# Substitutions in a minibinder against a putative addiction module antidote protein

The target is a putative addiction module antidote protein from Pseudomonadota.

Target sequence: MKKEKFSRLDPAEFLETEEEMRLYLQITLEENGIKSFQRALGTVARARGMNELAEKTGLGRQNLYKALTEEANPKIETISKVVEALGMKLTVSA

Starting binder: QLFEKEDEVLKAAWDLLNQVLENPDPSDVGERKPELKEIIPALKELAEEKGDPRVQFLLKMAEAVLKGAFPAEEEEQ

The predicted pose of the binder on its target:
């Protein structure tokens, strides 16, 4: 019997539909906070296609990679552009 | 309120799956395999009780994590 071996998973590999991407982002923001949400946007961007997203947002591909990490401090406008390019809307609820 | 008090299964599933996805220590992830295998039937049962899309998503996530974290020699035969 072969010993089980882990590799680091990228959630982009299993996010296939817009509903799945939306739920991943929503749960991440609510349970894990804004820095995790920034990373999760990067994950969804990779799942959708970074070149397409760069075209839709008007941002450079490398700028998107840098902006969508936990360590980054992107402008809210950048986050809004990415969310809208993904076909989603930012909303607030009580 | 995405995860309420009565949604303990969903919260436990999310916490477990994120531990596996973001854990830098692969050995700790291996000890989670029995929990991952047990969470799938629980999510399926809950899916039959509720039409909650979060349940369907977490189920897919759990199945994907199990395959990705413990890749077997599937499809070689």
């Amino acid at each position: 019997m072969k010993k089980e071996k882990f590799s680091r998973l990228d959630p982009a590999e299993f996010l296939e539909t817009e509903e799945e991407m939306r739920l991943y982002l929503q749960i991440t923001l609510e349970e894990n906070g804004i820095k995790s949400f920034q990373r999760a946007l990067g994950t969804v961007a990779r799942a959708r296609g970074m070149n397409e997203l760069a075209e839709k947002t008007g941002l450079g591909r490398q700028n998107l990679y840098k902006a969508l990490t936990e360590e980054a401090n992107p402008k809210i406008e950048t986050i809004s552009k990415v969310v809208e390019a993904l076909g989603m809307k930012l909303t607030v609820s009580a | 309120q995405l995860f309420e008090k009565e949604d303990e299964v969903l919260k436990a599933a999310w916490d477990l799956l994120n531990q596996v996805l973001e854990n830098p220590d692969p050995s700790d992830v291996g000890e989670r395999k029995p929990e991952l295998k047990e969470i799938i039937p629980a999510l399926k049962e809950l899916a039959e009780e509720k039409g909650d899309p979060r349940v369907q998503f977490l189920l897919k996530m759990a199945e994907a994590v199990l395959k990705g974290a413990f890749p077997a020699e599937e499809e070689e035969q």

All structures and changes in binding described here are computational predictions, not laboratory measurements.

## 1. K33->R and F70->Y

Introducing K33->R and F70->Y into the binder keeps its predicted affinity for the target about the same. Neither position 33, in helix 2, nor loop position 70 makes lasting contact with the target before or after these conservative substitutions, although the binder settles somewhat differently. The starting binder remains the working design.

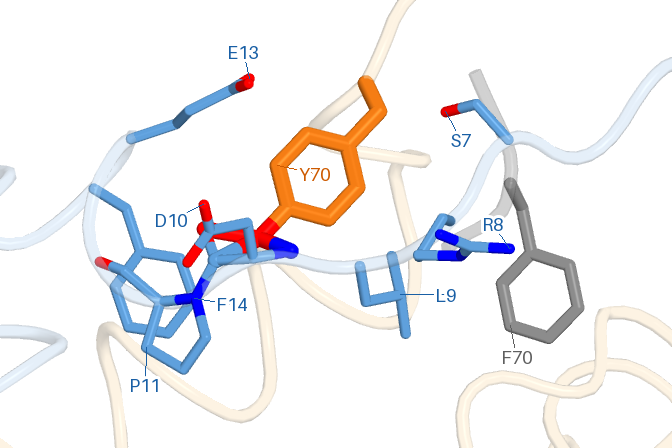
Close-up of F70->Y with target residues S7 to P11, E13 and F14, the old binder overlaid on the new pose (old side chain gray, new one orange, target blue). Only one of the repeated predictions is pictured each time, with dashes for its possible hydrogen bonds; a bond that most other predictions lack is treated as absent in the text.

## 2. F3->Q and P26->E

For the F3->Q, P26->E mutant, the predicted affinity holds steady. Binder F3, in a loop, lies against target I27 and E31, whereas glutamine engages neither. Binder P26, in helix 2, rests on target F6, which glutamate only grazes. Losing this packing has little effect, suggesting that it is peripheral. Neither substitution is kept.

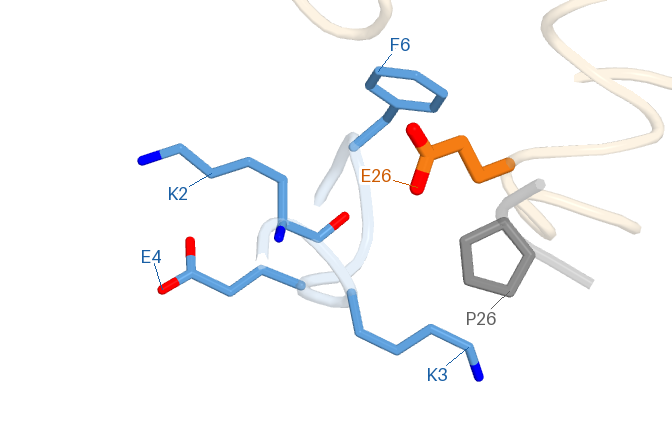
Close-up of P26->E with target K2, K3, E4 and F6.

## 3. N23->A

Per the model, N23->A probably enhances recognition of the target. Neither asparagine nor alanine at this binder loop position has a persistent target contact, so the contacts do not explain the gain. The mutant becomes the working design.

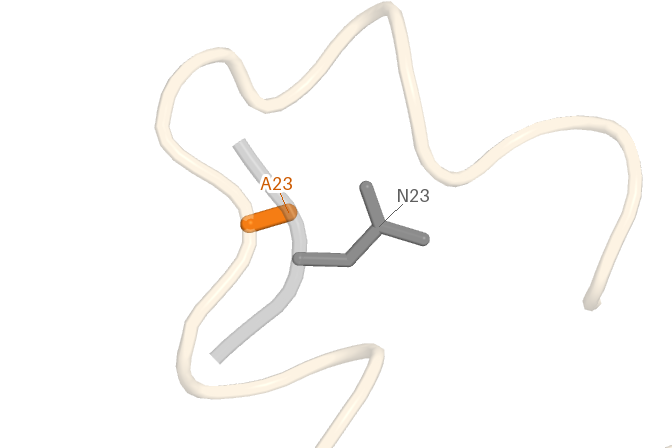
Close-up of N23->A, with no target residue near enough to be drawn.

## 4. P53->N and R54->M

Introducing P53->N and R54->M into helix 3 leaves the predicted affinity essentially unchanged. Binder P53 only brushes target E19 and L23, while asparagine hydrogen-bonds to E19. Binder R54 skims target L23, while methionine lies along L23, Q26 and I27. Target I27 also exchanges binder F57 for L58 as a partner, so the new contacts may partly just replace an old one. The working design is unchanged.

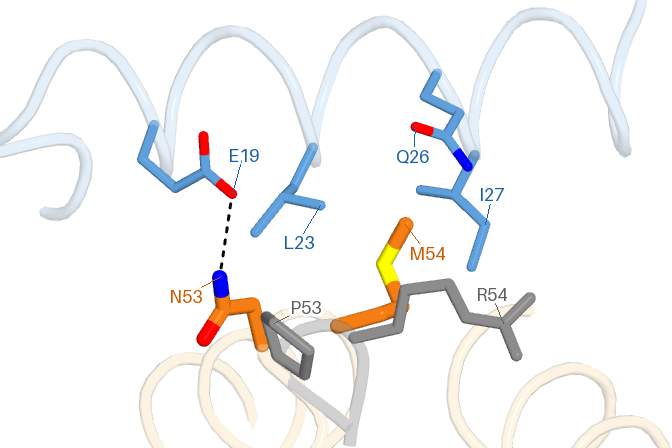
Close-up of R54->M and P53->N with target E19, L23, Q26 and I27.

## 5. F3->K, E22->M and F57->E

For the mutant carrying F3->K, E22->M and F57->E, the predicted affinity declines sharply. The model cannot place this binder reliably, so its new contacts are unknown. In the working design, binder F3 has already left the interface, and E22, in helix 1, forms a salt bridge with target R39 while lying near the like-charged target E70.

Binder F57, in helix 3, nestles among target F14, L15, E20, L23, Y24 and I27. A carboxylate in this largely nonpolar site, beside another glutamate, is the likeliest cause of the decline, though it is not tested alone. All three substitutions are discarded.

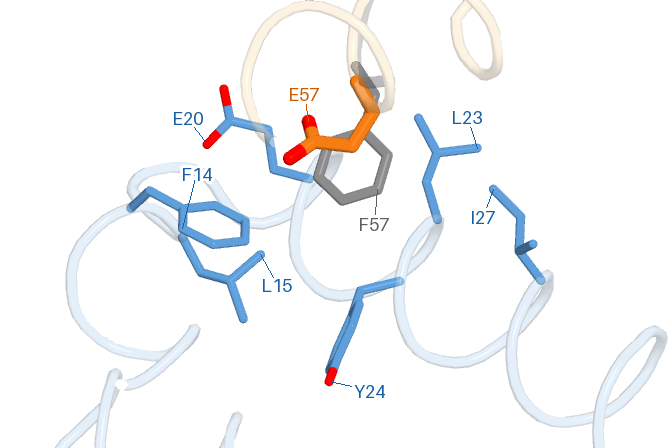
Close-up of F57->E, overlaid on the earlier design's pose, with target F14, L15, E20, L23, Y24 and I27.

## 6. W14->L and P71->D

Per the model, W14->L with P71->D probably impairs recognition severely. Binder W14, in helix 1, spans target Y24, I27, T28 and E31 and hydrogen-bonds to N32. Leucine still touches I27, T28 and N32, but does not reach Y24 or E31 and has no side-chain donor. In a binder loop, aspartate gives up the contact of P71 with target K5.

Elsewhere, binder F57 loses target I27 and binder D7 approaches the like-charged target E31. New contacts from binder K11 to the target E31 backbone and from binder P53 to target L23 do not make up the difference. Removal of the broad indole ring plausibly dominates, but the substitutions are not separated, and neither is kept.

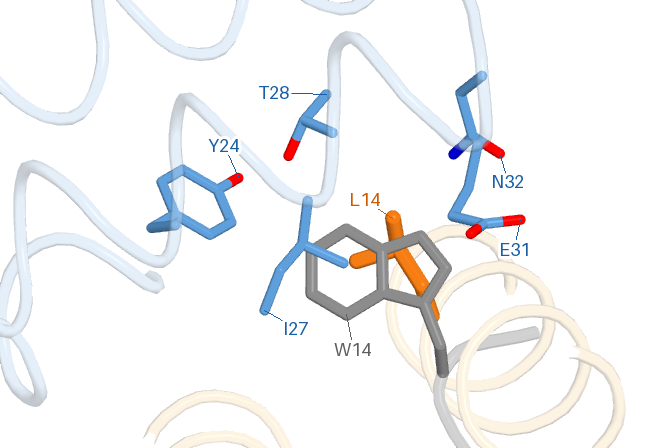
Close-up of W14->L with target Y24, I27, T28, E31 and N32.

## 7. F3->Q, G68->A and P71->G

Introducing F3->Q, G68->A and P71->G into the binder roughly preserves its predicted affinity. Position 3 stays clear of the target, and glycine at 71 loses target K5. In helix 3, binder G68 only grazes target S7, whereas alanine sets its methyl group against target F14. That gain may be offset as binder M61 leaves target F14 and binder V65 leaves target L9. The working design stands.

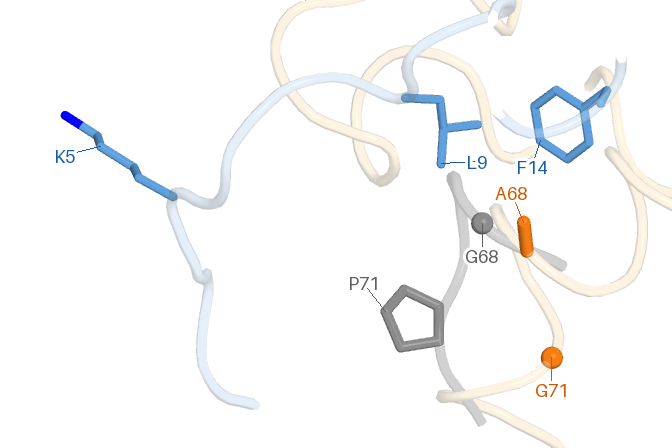
Close-up of G68->A and P71->G with target K5, L9 and F14.

## 8. K60->A and P71->G

For the K60->A, P71->G mutant, the predicted affinity declines. Binder K60, in helix 3, forms salt bridges with target E16 and E20, leans on E20 and hydrogen-bonds to the target F14 backbone. Alanine does none of this, and glycine at 71 again loses target K5. Because P71->G is tolerated in mutant 7, the missing positive charge beside these acidic residues is the more likely cause. The mutant is set aside.

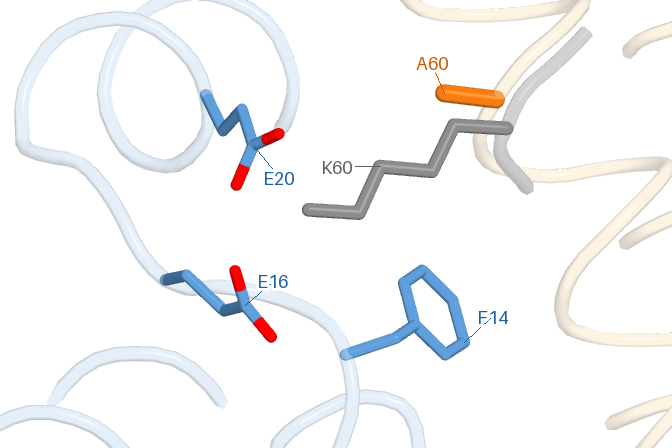
Close-up of K60->A with target F14, E16 and E20.

## 9. P53->W

Per the model, P53->W probably impairs recognition of the target. Where proline in helix 3 only brushes target E19 and L23, tryptophan presses against E20 and L23. Meanwhile, binder F57 loses target L23 and I27, and binder K60 no longer leans on target E20. The bulky ring appears to compete with better-placed neighbors for the same surface. Proline is retained.

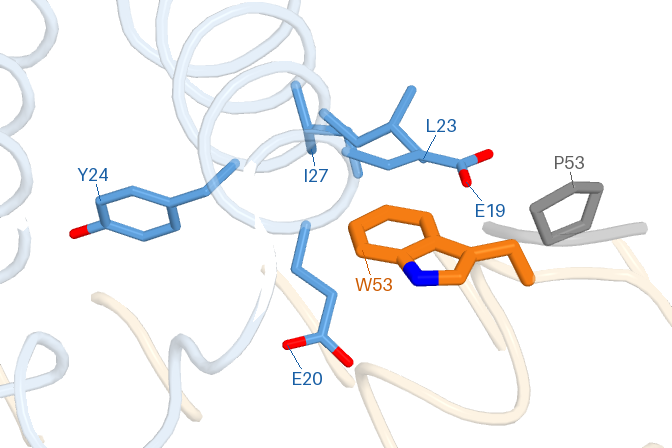
Close-up of P53->W with target E19, E20, L23, Y24 and I27.

## 10. F3->T and L21->F

Introducing F3->T and L21->F into the binder raises its predicted affinity. Position 3 is off the interface with either residue. Binder L21, in helix 1, contacts target L9 and P11, and phenylalanine keeps both while extending to target F14. Binder M61 and V65 lose target F14 and L9, respectively. The larger aromatic side chain probably fills this hydrophobic patch better, although a contribution from F3->T cannot be excluded. Both substitutions enter the working design.

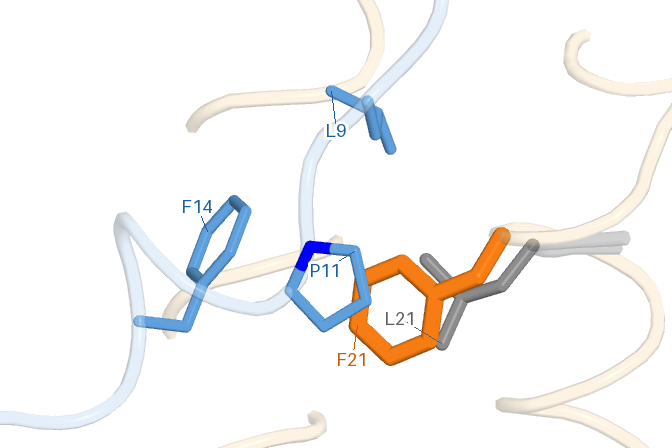
Close-up of L21->F with target L9, P11 and F14.

## 11. P53->M and F57->M

For the P53->M, F57->M mutant, the predicted affinity falls. Methionine at binder position 53 turns a glancing contact with target E19 into a firmer one. At 57, it retains target E20, L23 and Y24 but misses L15 and I27, which phenylalanine reaches. A narrow, flexible chain seems to fill this site less well than a ring, though the substitution at 53 may share responsibility. Neither is carried forward.

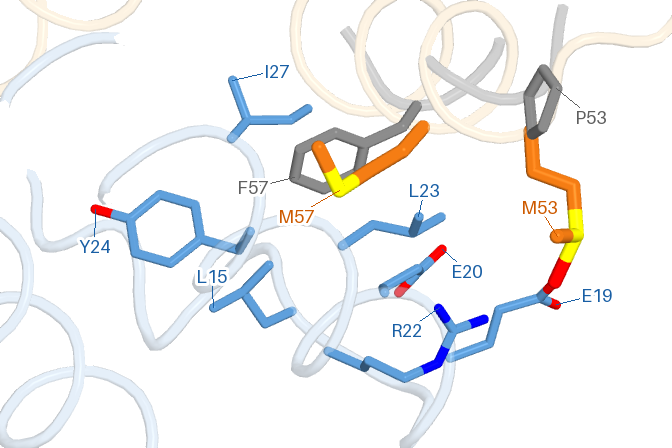
Close-up of F57->M and P53->M with target L15, E19, E20, R22, L23, Y24 and I27.

## 12. D25->S and A64->R

Per the model, D25->S with A64->R probably enhances recognition. Binder loop residue D25 has no stable target contact, and serine only skims target F6. In helix 3, binder A64 simply rests on target F14. Arginine keeps that contact, hydrogen-bonds to the F14 backbone, lies along target E16 and forms salt bridges with E16 and E20.

Binder M61 gains target F14 and L15, while binder K60 gives up its E16 salt bridge and its packing against E20, and binder E22 loses its salt bridge with target R39. Arginine thus appears to take over much of the role of K60, and probably accounts for most of the gain. Both substitutions join the working design.

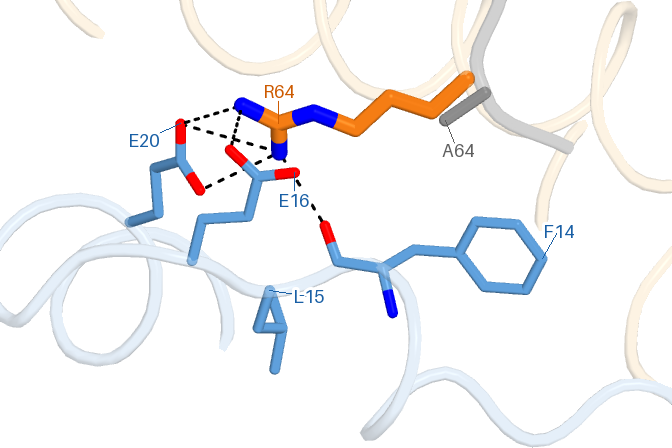
Close-up of A64->R with target F14, L15, E16 and E20.

## 13. E22->G

Introducing E22->G into helix 1 keeps the predicted affinity about where it is. Binder E22 now only grazes target R8, and with glycine the backbone hydrogen-bonds to that residue. The glutamate side chain therefore seems dispensable at this stage, but removing it brings no clear benefit, and it stays.

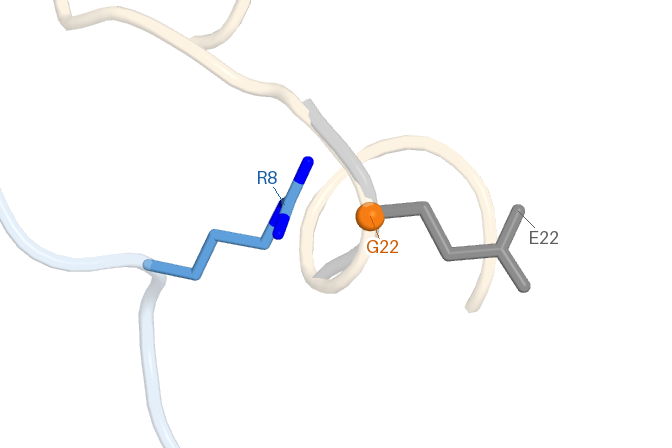
Close-up of E22->G with target R8.

## 14. P53->L and M61->N

For the P53->L, M61->N mutant, the predicted affinity drops steeply. Leucine at binder position 53, like proline, only brushes target E19 and L23. Binder M61, in helix 3, lies against target F14 and L15, whereas asparagine scarcely reaches F14. The binder repositions, and its K60 replaces R64 in the salt bridge with target E20. Binder E22 again pairs with target R39, near the like-charged target E70. A short polar amide facing hydrophobic residues is the likely problem, though it is not isolated. The working design is unchanged.

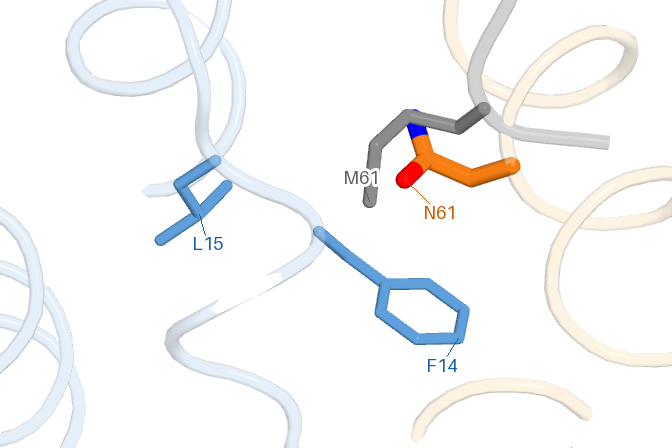
Close-up of M61->N with target F14 and L15.

## 15. E49->R, K50->V and G68->A

Per the model, combining E49->R, K50->V and G68->A probably enhances recognition. Binder positions 49, in helix 2, and 50, in the following loop, stay clear of the target before and after. At 68, alanine contacts target F14 where glycine offers nothing, and alanine generally stabilizes helices better. G68->A also appears in mutant 7 without a net gain, so its value may depend on context, or the other substitutions may act indirectly. All three are carried forward.

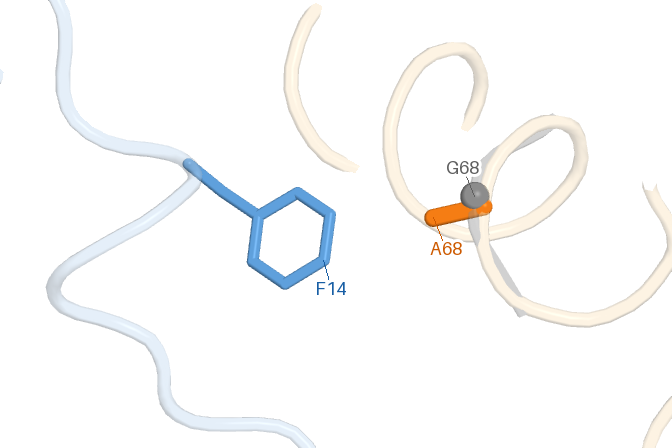
Close-up of G68->A with target F14.

## 16. R64->Y and A69->P

Introducing R64->Y and A69->P into helix 3 greatly lowers the predicted affinity. Tyrosine contacts target L9, E13 and F14 and hydrogen-bonds to E13, but lacks the arginine's salt bridges with target E16 and E20 and its bond to the F14 backbone. Binder A69 grazes target L9, while proline grazes F6 and may distort the helix.

Binder M61 loses target L15, and binder V65 and A68 lose target F14. Binder F21 and V29 gain target D10 and L9, respectively, and binder E22 nears the like-charged target E70. Lost charge pairing and a disturbed helix could each explain the decline. Neither substitution is kept.

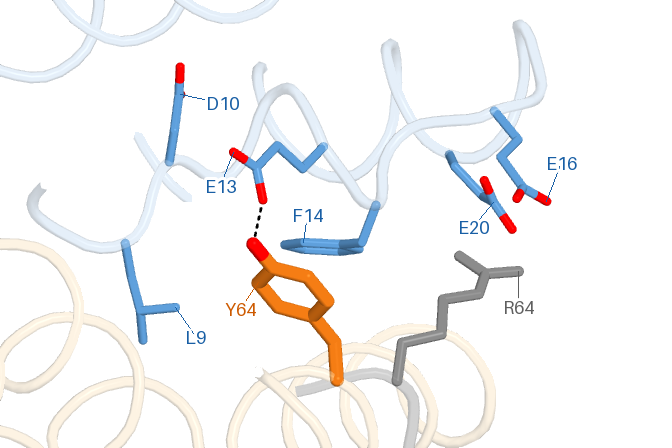
Close-up of R64->Y with target L9, D10, E13, F14, E16 and E20.

## Final design and what the predictions favor

The best design is mutant 15, which carries F3->T, L21->F, N23->A, D25->S, E49->R, K50->V, A64->R and G68->A. Its interface is modelled with confidence, and it is predicted to bind far better than the starting binder.

Final binder: QLTEKEDEVLKAAWDLLNQVFEAPSPSDVGERKPELKEIIPALKELAERVGDPRVQFLLKMAERVLKAAFPAEEEEQ

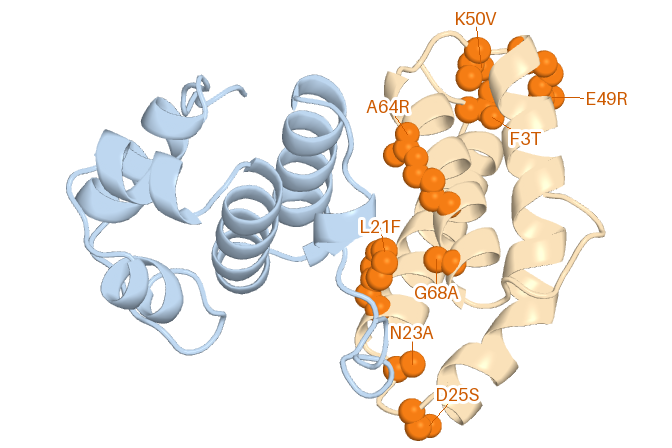
The whole final complex, with the target in pale blue, the binder in pale orange and side chains that differ from the start as orange spheres.

The predictions favor large aromatic side chains against the target's helical face. Binder W14 covers target Y24, I27, T28 and E31 and hydrogen-bonds to N32, while binder F57 fills the site formed by target L15, E20, L23, Y24 and I27. Around target F14, they favor close nonpolar packing from binder F21, which also covers target L9 and P11, and from binder M61, V65 and A68. Target E16 and E20 call for a long, positively charged side chain, supplied first by binder K60 and finally by R64.

Binder positions 3, 22, 26 and 71 appear more tolerant. The predictions disfavor tryptophan at 53 and, from mutants with several substitutions, suggest avoiding smaller or charged replacements for W14 and F57, a short polar residue at 61, loss of the positive charge facing target E16 and E20, and possibly proline at 69.